The binder covers a surface of the Holdemanella DUF3168 domain-containing protein where a helix meets neighbouring loops and part of a strand. The patch is rich in acidic side chains and tyrosines, so it offers both negative charge and aromatic surface.

Target sequence: MISESIYELLGQALDKKYDTYYLDQAPDDADCPYIQMYSIYDSPSQFKDCESGSFNLDVHVWHYRLDKRKEVANIMDDILRIAKQLKIEGHSVMCLCDGRRILVDNSTSTTYLHGVITLNFKYI

Starting nanobody (VHH) sequence: QVQLVESGGGLVQAGGSLRLSCAASGFTLSPKYSAWYRQAPGKEREWVAAIKPRDDSTKYADSVKGRFTISRDNAKNTVYLQMNSLKPEDTAVYYCYVRGFRNYWGQGTQVTVSA

Modelled complex:
Amino acid sequence: MISESIYELLGQALDKKYDTYYLDQAPDDADCPYIQMYSIYDSPSQFKDCESGSFNLDVHVWHYRLDKRKEVANIMDDILRIAKQLKIEGHSVMCLCDGRRILVDNSTSTTYLHGVITLNFKYI
Amino acid sequence: QVQLVESGGGLVQAGGSLRLSCAASGFTLSPKYSAWYRQAPGKEREWVAAIKPRDDSTKYADSVKGRFTISRDNAKNTVYLQMNSLKPEDTAVYYCYVRGFRNYWGQGTQVTVSA
């Protein structure tokens, strides 16, 4: 599927610059900041056929330093820039930011700064 | 293109030393967990040593503690395994492993330790 190819290309492109993990595979000893790529199947999608469609992808940024909100925001800006540059042979791909937020996450024993950027990809 | 290339294997007498290298291209090693594994003929692949991302702390299998040293040179984007006091039991194909967005393996380098 083209959406899985876009996902893979984005993950690989981010991994060149950042510590980037597939789904929940960040190791226990991962240093912050790191990027986590959620599944394309956890977000809304619209497939016109197997060669064209639209989907959302949530990309997560984690930092244990609560005073690093600007760094998290800058990483999310960079995620969008990299996503807009992706090329798939035989397809036109467009990417827009569909939303972003930065929250404090207390769900574990370590408090994290948690950025989420929602990307919308359209491909034909 | 992501690629891991091992080198430095060969034939060595027991008690000798070898230094294995794993050069990475297409990504930066320093933020990533790196490890060496080995597989002897007829046996399953086993973990040998690891170096943690960023802080460079190291862990070793009991069978190699005190003899092997894993290290990383960030300027050369290369991880090493210094193997000292080699024994015939160390004879195996040695594989470089890097954890990232995908798990990456090298093709392996043969180490043979003669009695």

Numbering is sequential along each chain and follows no antibody scheme. All structures and outcomes are computed rather than measured, with each effect judged by comparing predicted interfaces. Each variant in this ranked series is made from, and compared with, the best so far, called the working design. Edited residues always belong to the binder.

## Design 1

Histidine goes in place of both Lys52 and Phe101. In CDR2, Lys52 grazes target Asp29, while in CDR3, Phe101 nestles among the target's helix, Thr20, Tyr21, Tyr22 and Met37. With these edits, the binder is predicted to grip the target worse. No reliable pose emerges. A smaller, more polar ring may fill the Phe101 site poorly, though either edit could be responsible.

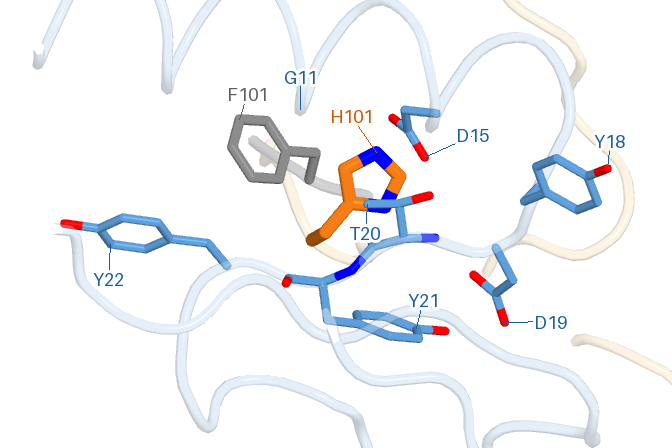
Histidine in place of Phe101, overlaid on the earlier pose near target Asp15, Thr20 and Tyr22, with the old side chain gray, the new one orange and target residues blue. Each close-up shows one of several predicted models, with close polar atoms joined by dashes; the discussion ignores those that don't recur across predictions.

## Design 2

Valine goes in place of Pro31, a CDR1 residue resting against target Asp19, and arginine in place of Gly100, a CDR3 residue skimming target Asp15, Thr20 and Tyr21. In predicted binding, the pair makes the binder inferior to the working design. Its placement is uncertain, and there may be too little room for arginine.

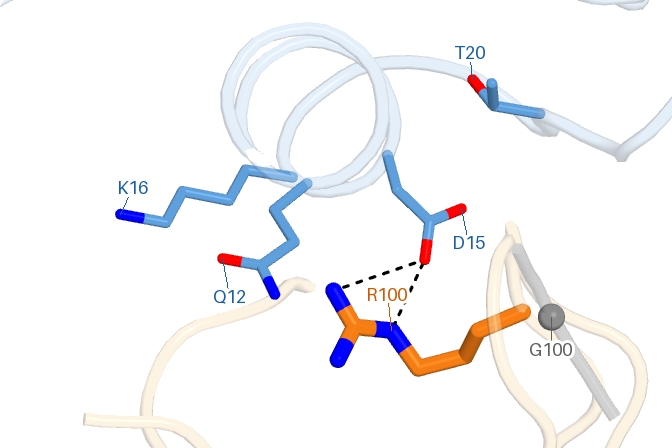
Arginine in place of Gly100, near target Gln12, Asp15, Lys16 and Thr20.

## Design 3

This design has leucine in place of Phe27 in CDR1 and proline in place of Gly100. Both original residues lightly touch target Asp15. The computed binding call is a loss. No dependable contacts explain it, although proline could restrict a backbone shape that CDR3 needs.

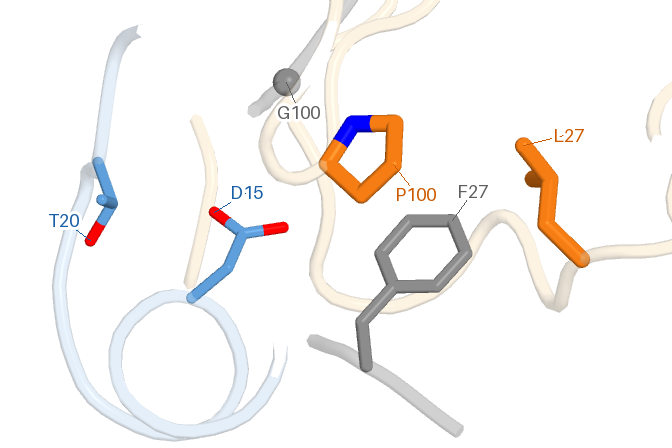
Proline in place of Gly100 and leucine in place of Phe27, with target Asp15 and Thr20.

## Design 4

Arginine goes in place of Lys32, which forms a salt bridge from CDR1 to target Asp15, and lysine in place of Phe101, which lies against the target helix. Introduce both and the prediction is a decline in binding. The pose is unresolved. Burying a charge in the ring's site is plausibly costly, but that edit is not isolated. The starting sequence remains the working design.

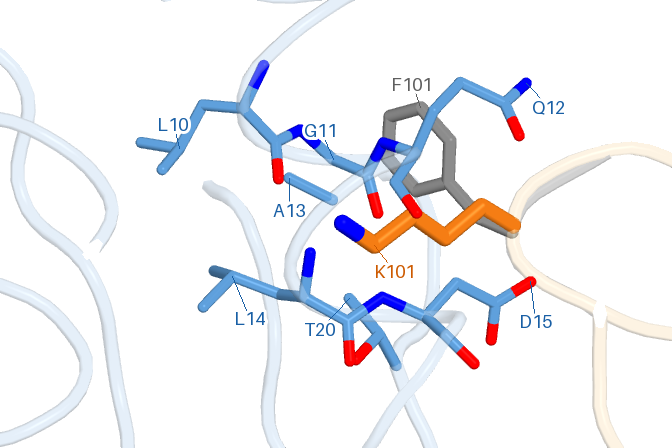
Lysine in place of Phe101, overlaid on the earlier pose near target Gly11, Gln12 and Asp15.

## Design 5

Threonine goes in place of Arg102, a CDR3 residue that pairs with target Glu8 and leans on target Tyr22. With this edit, the binder is predicted to grip the target far better. The Thr102 backbone hydrogen-bonds to target Asp15, and binder Arg99 gains packing and a hydrogen bond with target Tyr21. Removing the arginine may let the loop settle more favorably, outweighing the lost salt bridge. This becomes the working design.

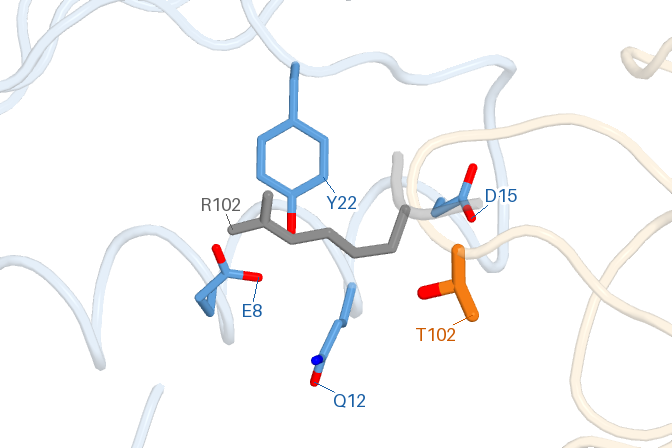
Threonine in place of Arg102, near target Glu8, Gln12, Asp15 and Tyr22.

## Design 6

Isoleucine goes in place of Gly100, which now brushes target Asp15, Asp19, Thr20 and Tyr21. In modelled binding, this makes the binder far inferior to the working design. No trustworthy pose results. The position probably depends on glycine's small size or backbone freedom, and branched isoleucine offers neither.

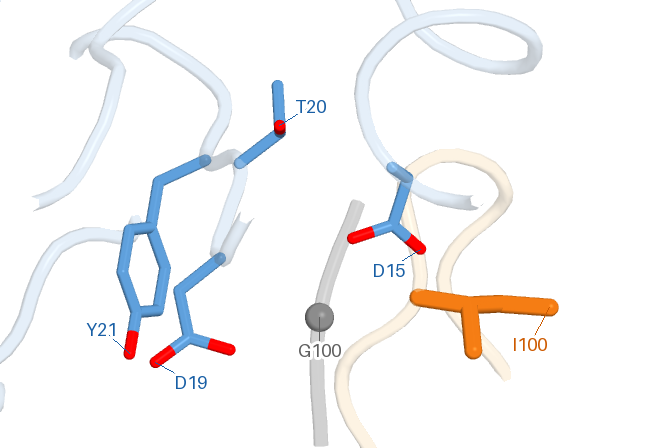
Isoleucine in place of Gly100, near target Asp15, Asp19, Thr20 and Tyr21.

## Design 7

Glutamine goes in place of both Arg99 and Asn103 in CDR3. Arg99 contacts target Tyr21 and Pro27 and forms a salt bridge with target Asp29, whereas Asn103 has no consistent partner. The predicted binding call is a large loss. The new contacts are uncertain, but the old ones suggest that Arg99 is the costlier residue to replace.

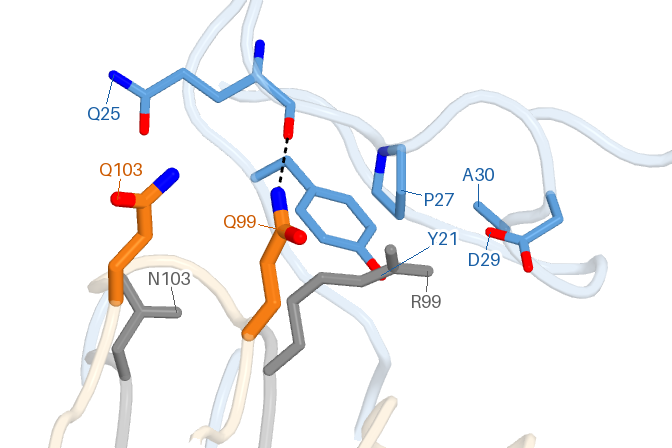
Glutamine in place of Arg99 and Asn103, with target Tyr21, Pro27 and Asp29.

## Design 8

Here the only edit is glutamine in place of Arg99, the partner of target Tyr21, Pro27 and Asp29. Introduce it and the expected result is a steep decline in binding. The pose is again unresolved, so this edit suffices alone. Shorter, neutral glutamine presumably cannot match arginine's reach and its attraction to the aspartate.

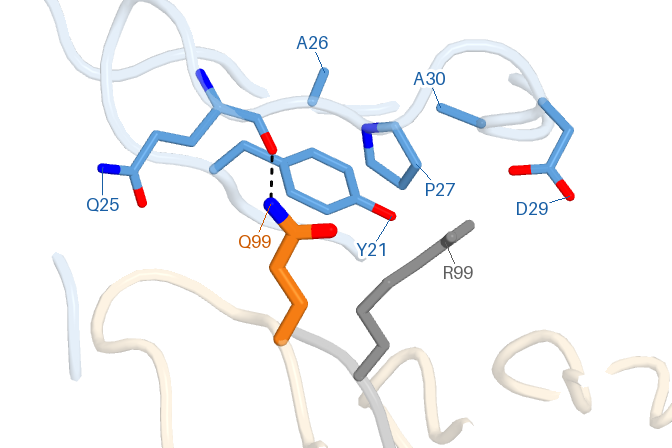
Glutamine in place of Arg99, near target Tyr21, Pro27 and Asp29.

## Design 9

Tyrosine goes in place of Pro53, a CDR2 residue lying against target Asp31. With this edit, the binder is predicted to grip the target much worse. It cannot be placed reliably, perhaps because the large ring crowds the approach of CDR2 to the target loop.

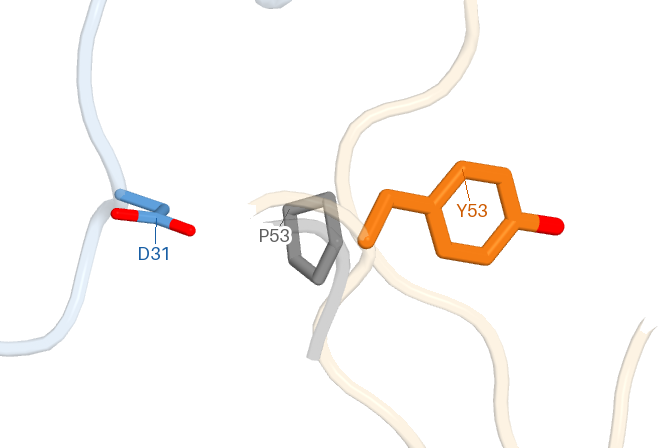
Tyrosine in place of Pro53, overlaid on the earlier pose near target Asp31.

## Design 10

Methionine goes in place of Phe27, which now rests on target Lys16, and alanine in place of Gly100, close to target Asp15 and Thr20. In computed binding, the pair leaves the binder far inferior to the working design. No clear pose is found. Even a methyl group may be too much at position 100, although losing the ring at 27 could also explain the result.

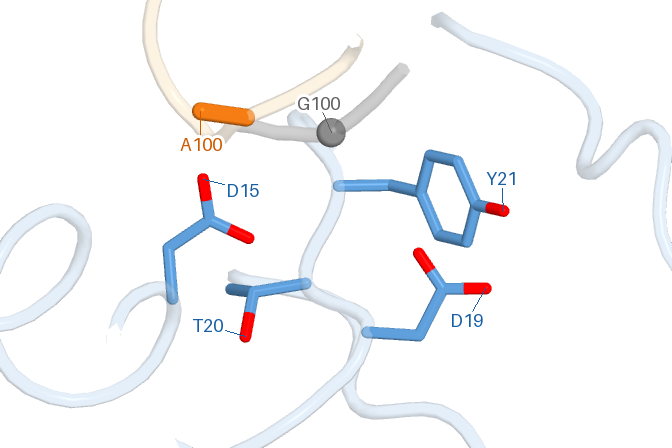
Alanine in place of Gly100, near target Asp15, Asp19, Thr20 and Tyr21.

## Design 11

Glutamine goes in place of Phe27, the ring beside target Lys16. The modelled binding call is a large loss. The binder's position is uncertain. A polar amide may substitute poorly for a ring that covers the lysine's hydrocarbon stem and possibly supports the shape of CDR1.

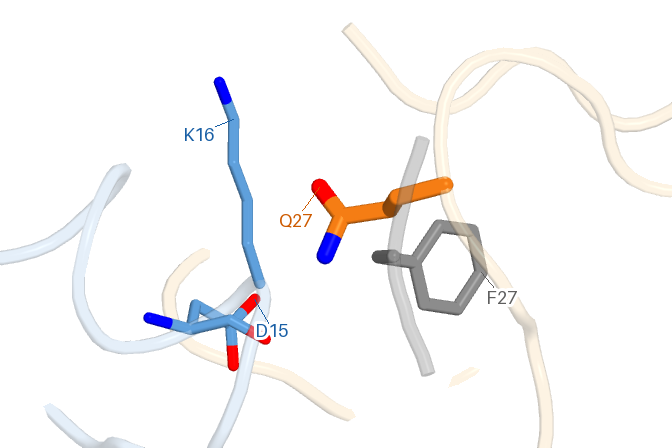
Glutamine in place of Phe27, near target Asp15 and Lys16.

## Design 12

Glycine goes in place of Pro53, which contacts target Asp31, and tyrosine in place of Thr102, whose backbone bonds to target Asp15. Introduce both and the prediction is an improvement in binding. Gly53 only grazes Asp31, while Tyr102 hydrogen-bonds to target Glu8 and Gln12 and lies against the latter. These helix contacts or a more flexible CDR2 could account for the gain. Both edits enter the working design.

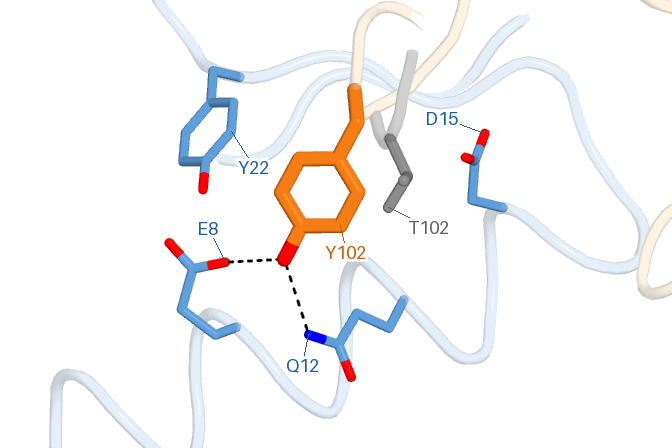
Tyrosine in place of Thr102, near target Glu8, Gln12, Asp15 and Tyr22.

## Design 13

Tyrosine goes in place of Phe27, next to target Lys16, and aspartate in place of Lys52, which hydrogen-bonds to the backbone of target Asp29. With these edits, the binder is expected to grip the target worse. Tyr27 touches and hydrogen-bonds to target Asp15, but Asp52 sits near the like charge of target Asp31. Contacts shift elsewhere: binder Lys32 and Arg54 gain salt bridges to target Asp19, while binder Thr28 and Arg54 lose backbone bonds to target Lys16 and Asp31, respectively. Repulsion is a plausible cause, though the edits are not separated.

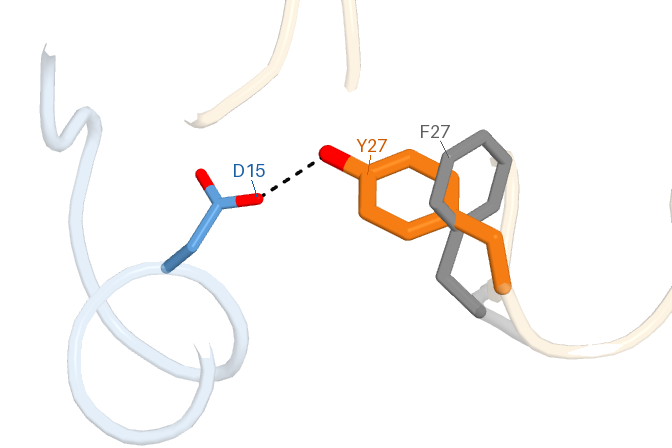
Tyrosine in place of Phe27 near target Asp15, with the earlier binder overlaid on the new pose.

## Design 14

Glutamate goes in place of Gly53, at the edge of target Asp31, and valine in place of Phe101, between the target's helix and its Thr20 to Tyr22 stretch. In predicted binding, these edits make the binder far inferior to the working design. No dependable pose emerges. Both an acid facing an acid and an underfilled ring site could contribute.

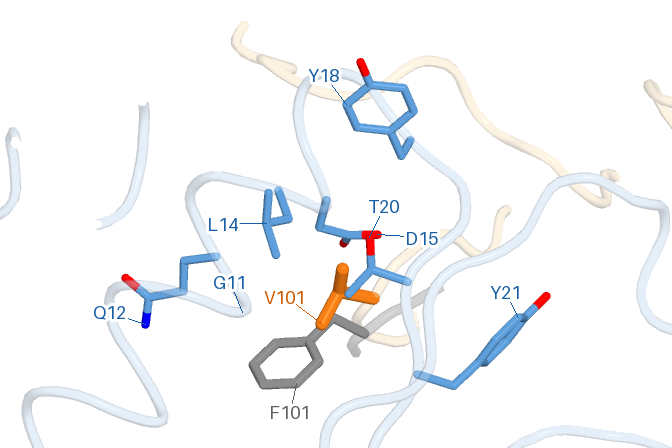
Valine in place of Phe101, overlaid on the earlier pose near target Gly11, Asp15 and Thr20.

## Design 15

In CDR3, threonine goes in place of Tyr102, which hydrogen-bonds to target Glu8 and Gln12, and lysine in place of Tyr104, which hydrogen-bonds to target Asp15. The computed binding call is a gain. Thr102 recovers its backbone bond to Asp15, Lys104 forms a salt bridge with the same residue, and binder Lys52 settles against target Asp29. The added charge pairing probably helps, although the two edits act together. Both are carried into the working design.

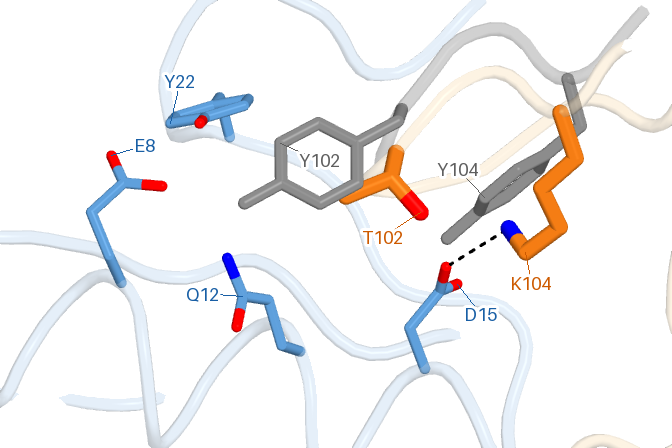
Threonine in place of Tyr102 and lysine in place of Tyr104, near target Glu8, Gln12 and Asp15.

## Design 16

Glycine goes in place of Lys104, a salt-bridge partner of target Asp15. Introduce it and modelled binding declines sharply. Gly104 makes no lasting contact, and binder Lys52 loses its packing against target Asp29. This supports a role for the charge pair, though glycine may also loosen the loop.

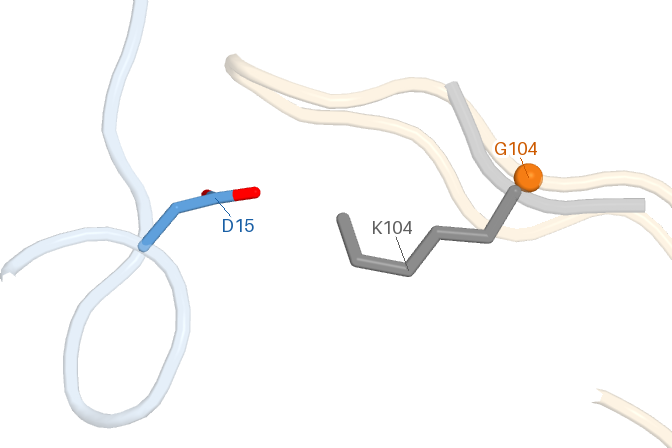
Glycine in place of Lys104, near target Asp15.

## Design 17

Alanine goes in place of Gly53, whose backbone bonds to target Asp31, and tyrosine in place of Phe101, lodged beside the target helix. With these edits, the binder is predicted to grip the target worse. Both positions keep their contacts, while Ala53 adds packing against Asp31 and Tyr101 a hydrogen bond to target Glu8. The contacts do not explain the decline.

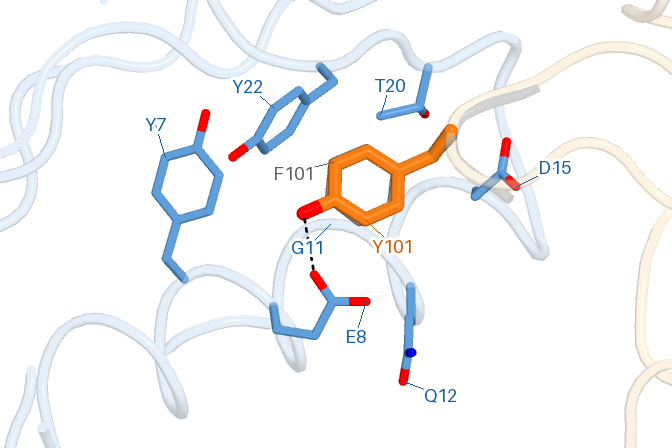
Tyrosine in place of Phe101, near target Tyr7, Glu8, Gly11 and Tyr22.

## Design 18

Leucine goes in place of Lys32, which forms a salt bridge with target Asp15 and hydrogen-bonds to the target backbone at Asp15 and Tyr18. In computed binding, this makes the binder far inferior to the working design. Leu32 merely rests against target Asp19, and binder Arg54 loses its packing with target Asp31. The likely reason is that a hydrocarbon side chain cannot replace the amine's charge or hydrogen bonds.

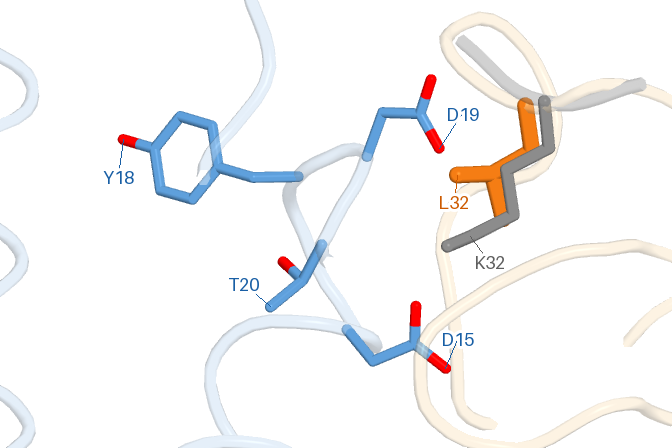
Leucine in place of Lys32, near target Asp15, Tyr18, Asp19 and Thr20.

## Design 19

Tyrosine goes in place of Lys32 and phenylalanine in place of Arg99, the partners of target Asp15 and Asp29, respectively. The predicted binding call is a large loss. The pose is unreliable. As with the earlier neutral replacements at these positions, removing positive charge probably suits this acidic surface poorly.

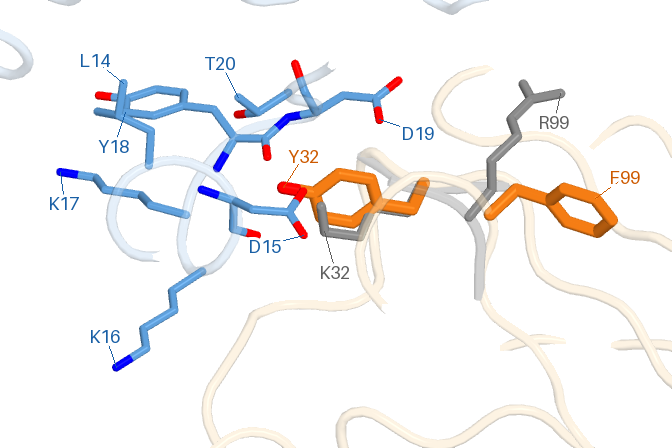
Phenylalanine in place of Arg99 and tyrosine in place of Lys32, overlaid on the earlier pose with target Asp15, Tyr18 and Asp19.

## The final design and the target's preferences

Design 15 ranks highest, with predicted binding far better than at the start and an interface modelled with moderate confidence. It carries glycine in place of Pro53, threonine in place of Arg102 and lysine in place of Tyr104.

Final sequence: QVQLVESGGGLVQAGGSLRLSCAASGFTLSPKYSAWYRQAPGKEREWVAAIKGRDDSTKYADSVKGRFTISRDNAKNTVYLQMNSLKPEDTAVYYCYVRGFTNKWGQGTQVTVSA

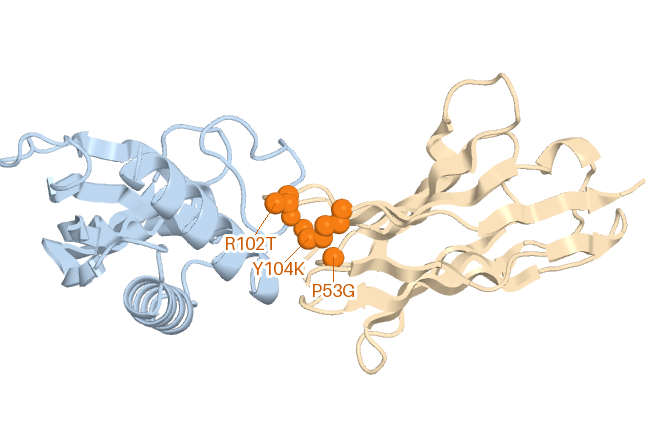
The final complex, with the target pale blue, the binder pale orange and side chains that differ from the start as orange spheres.

The predictions favor a phenylalanine at binder position 101, set between the target's helix and its Thr20 to Tyr22 loop, with positive charges around it. Binder Lys32 and Lys104 converge on target Asp15, as do backbone hydrogen bonds from positions 101 and 102, while binder Arg99 spans target Tyr21 and Pro27 and pairs with target Asp29. At the margins, the predictions favor binder Phe27 against target Lys16, and binder Lys52 and Gly53 along target Asp29 and Asp31.

Positive charge is not favored everywhere, since threonine far outranks arginine at position 102. The predictions also argue against neutral replacements at 32 and 99, glycine at 104, glutamine at 27, a bulky ring at 53 and replacing Gly100. Acidic residues at 52 or 53 and substitutes for Phe101 appear unfavorable too, although that evidence comes only from paired edits.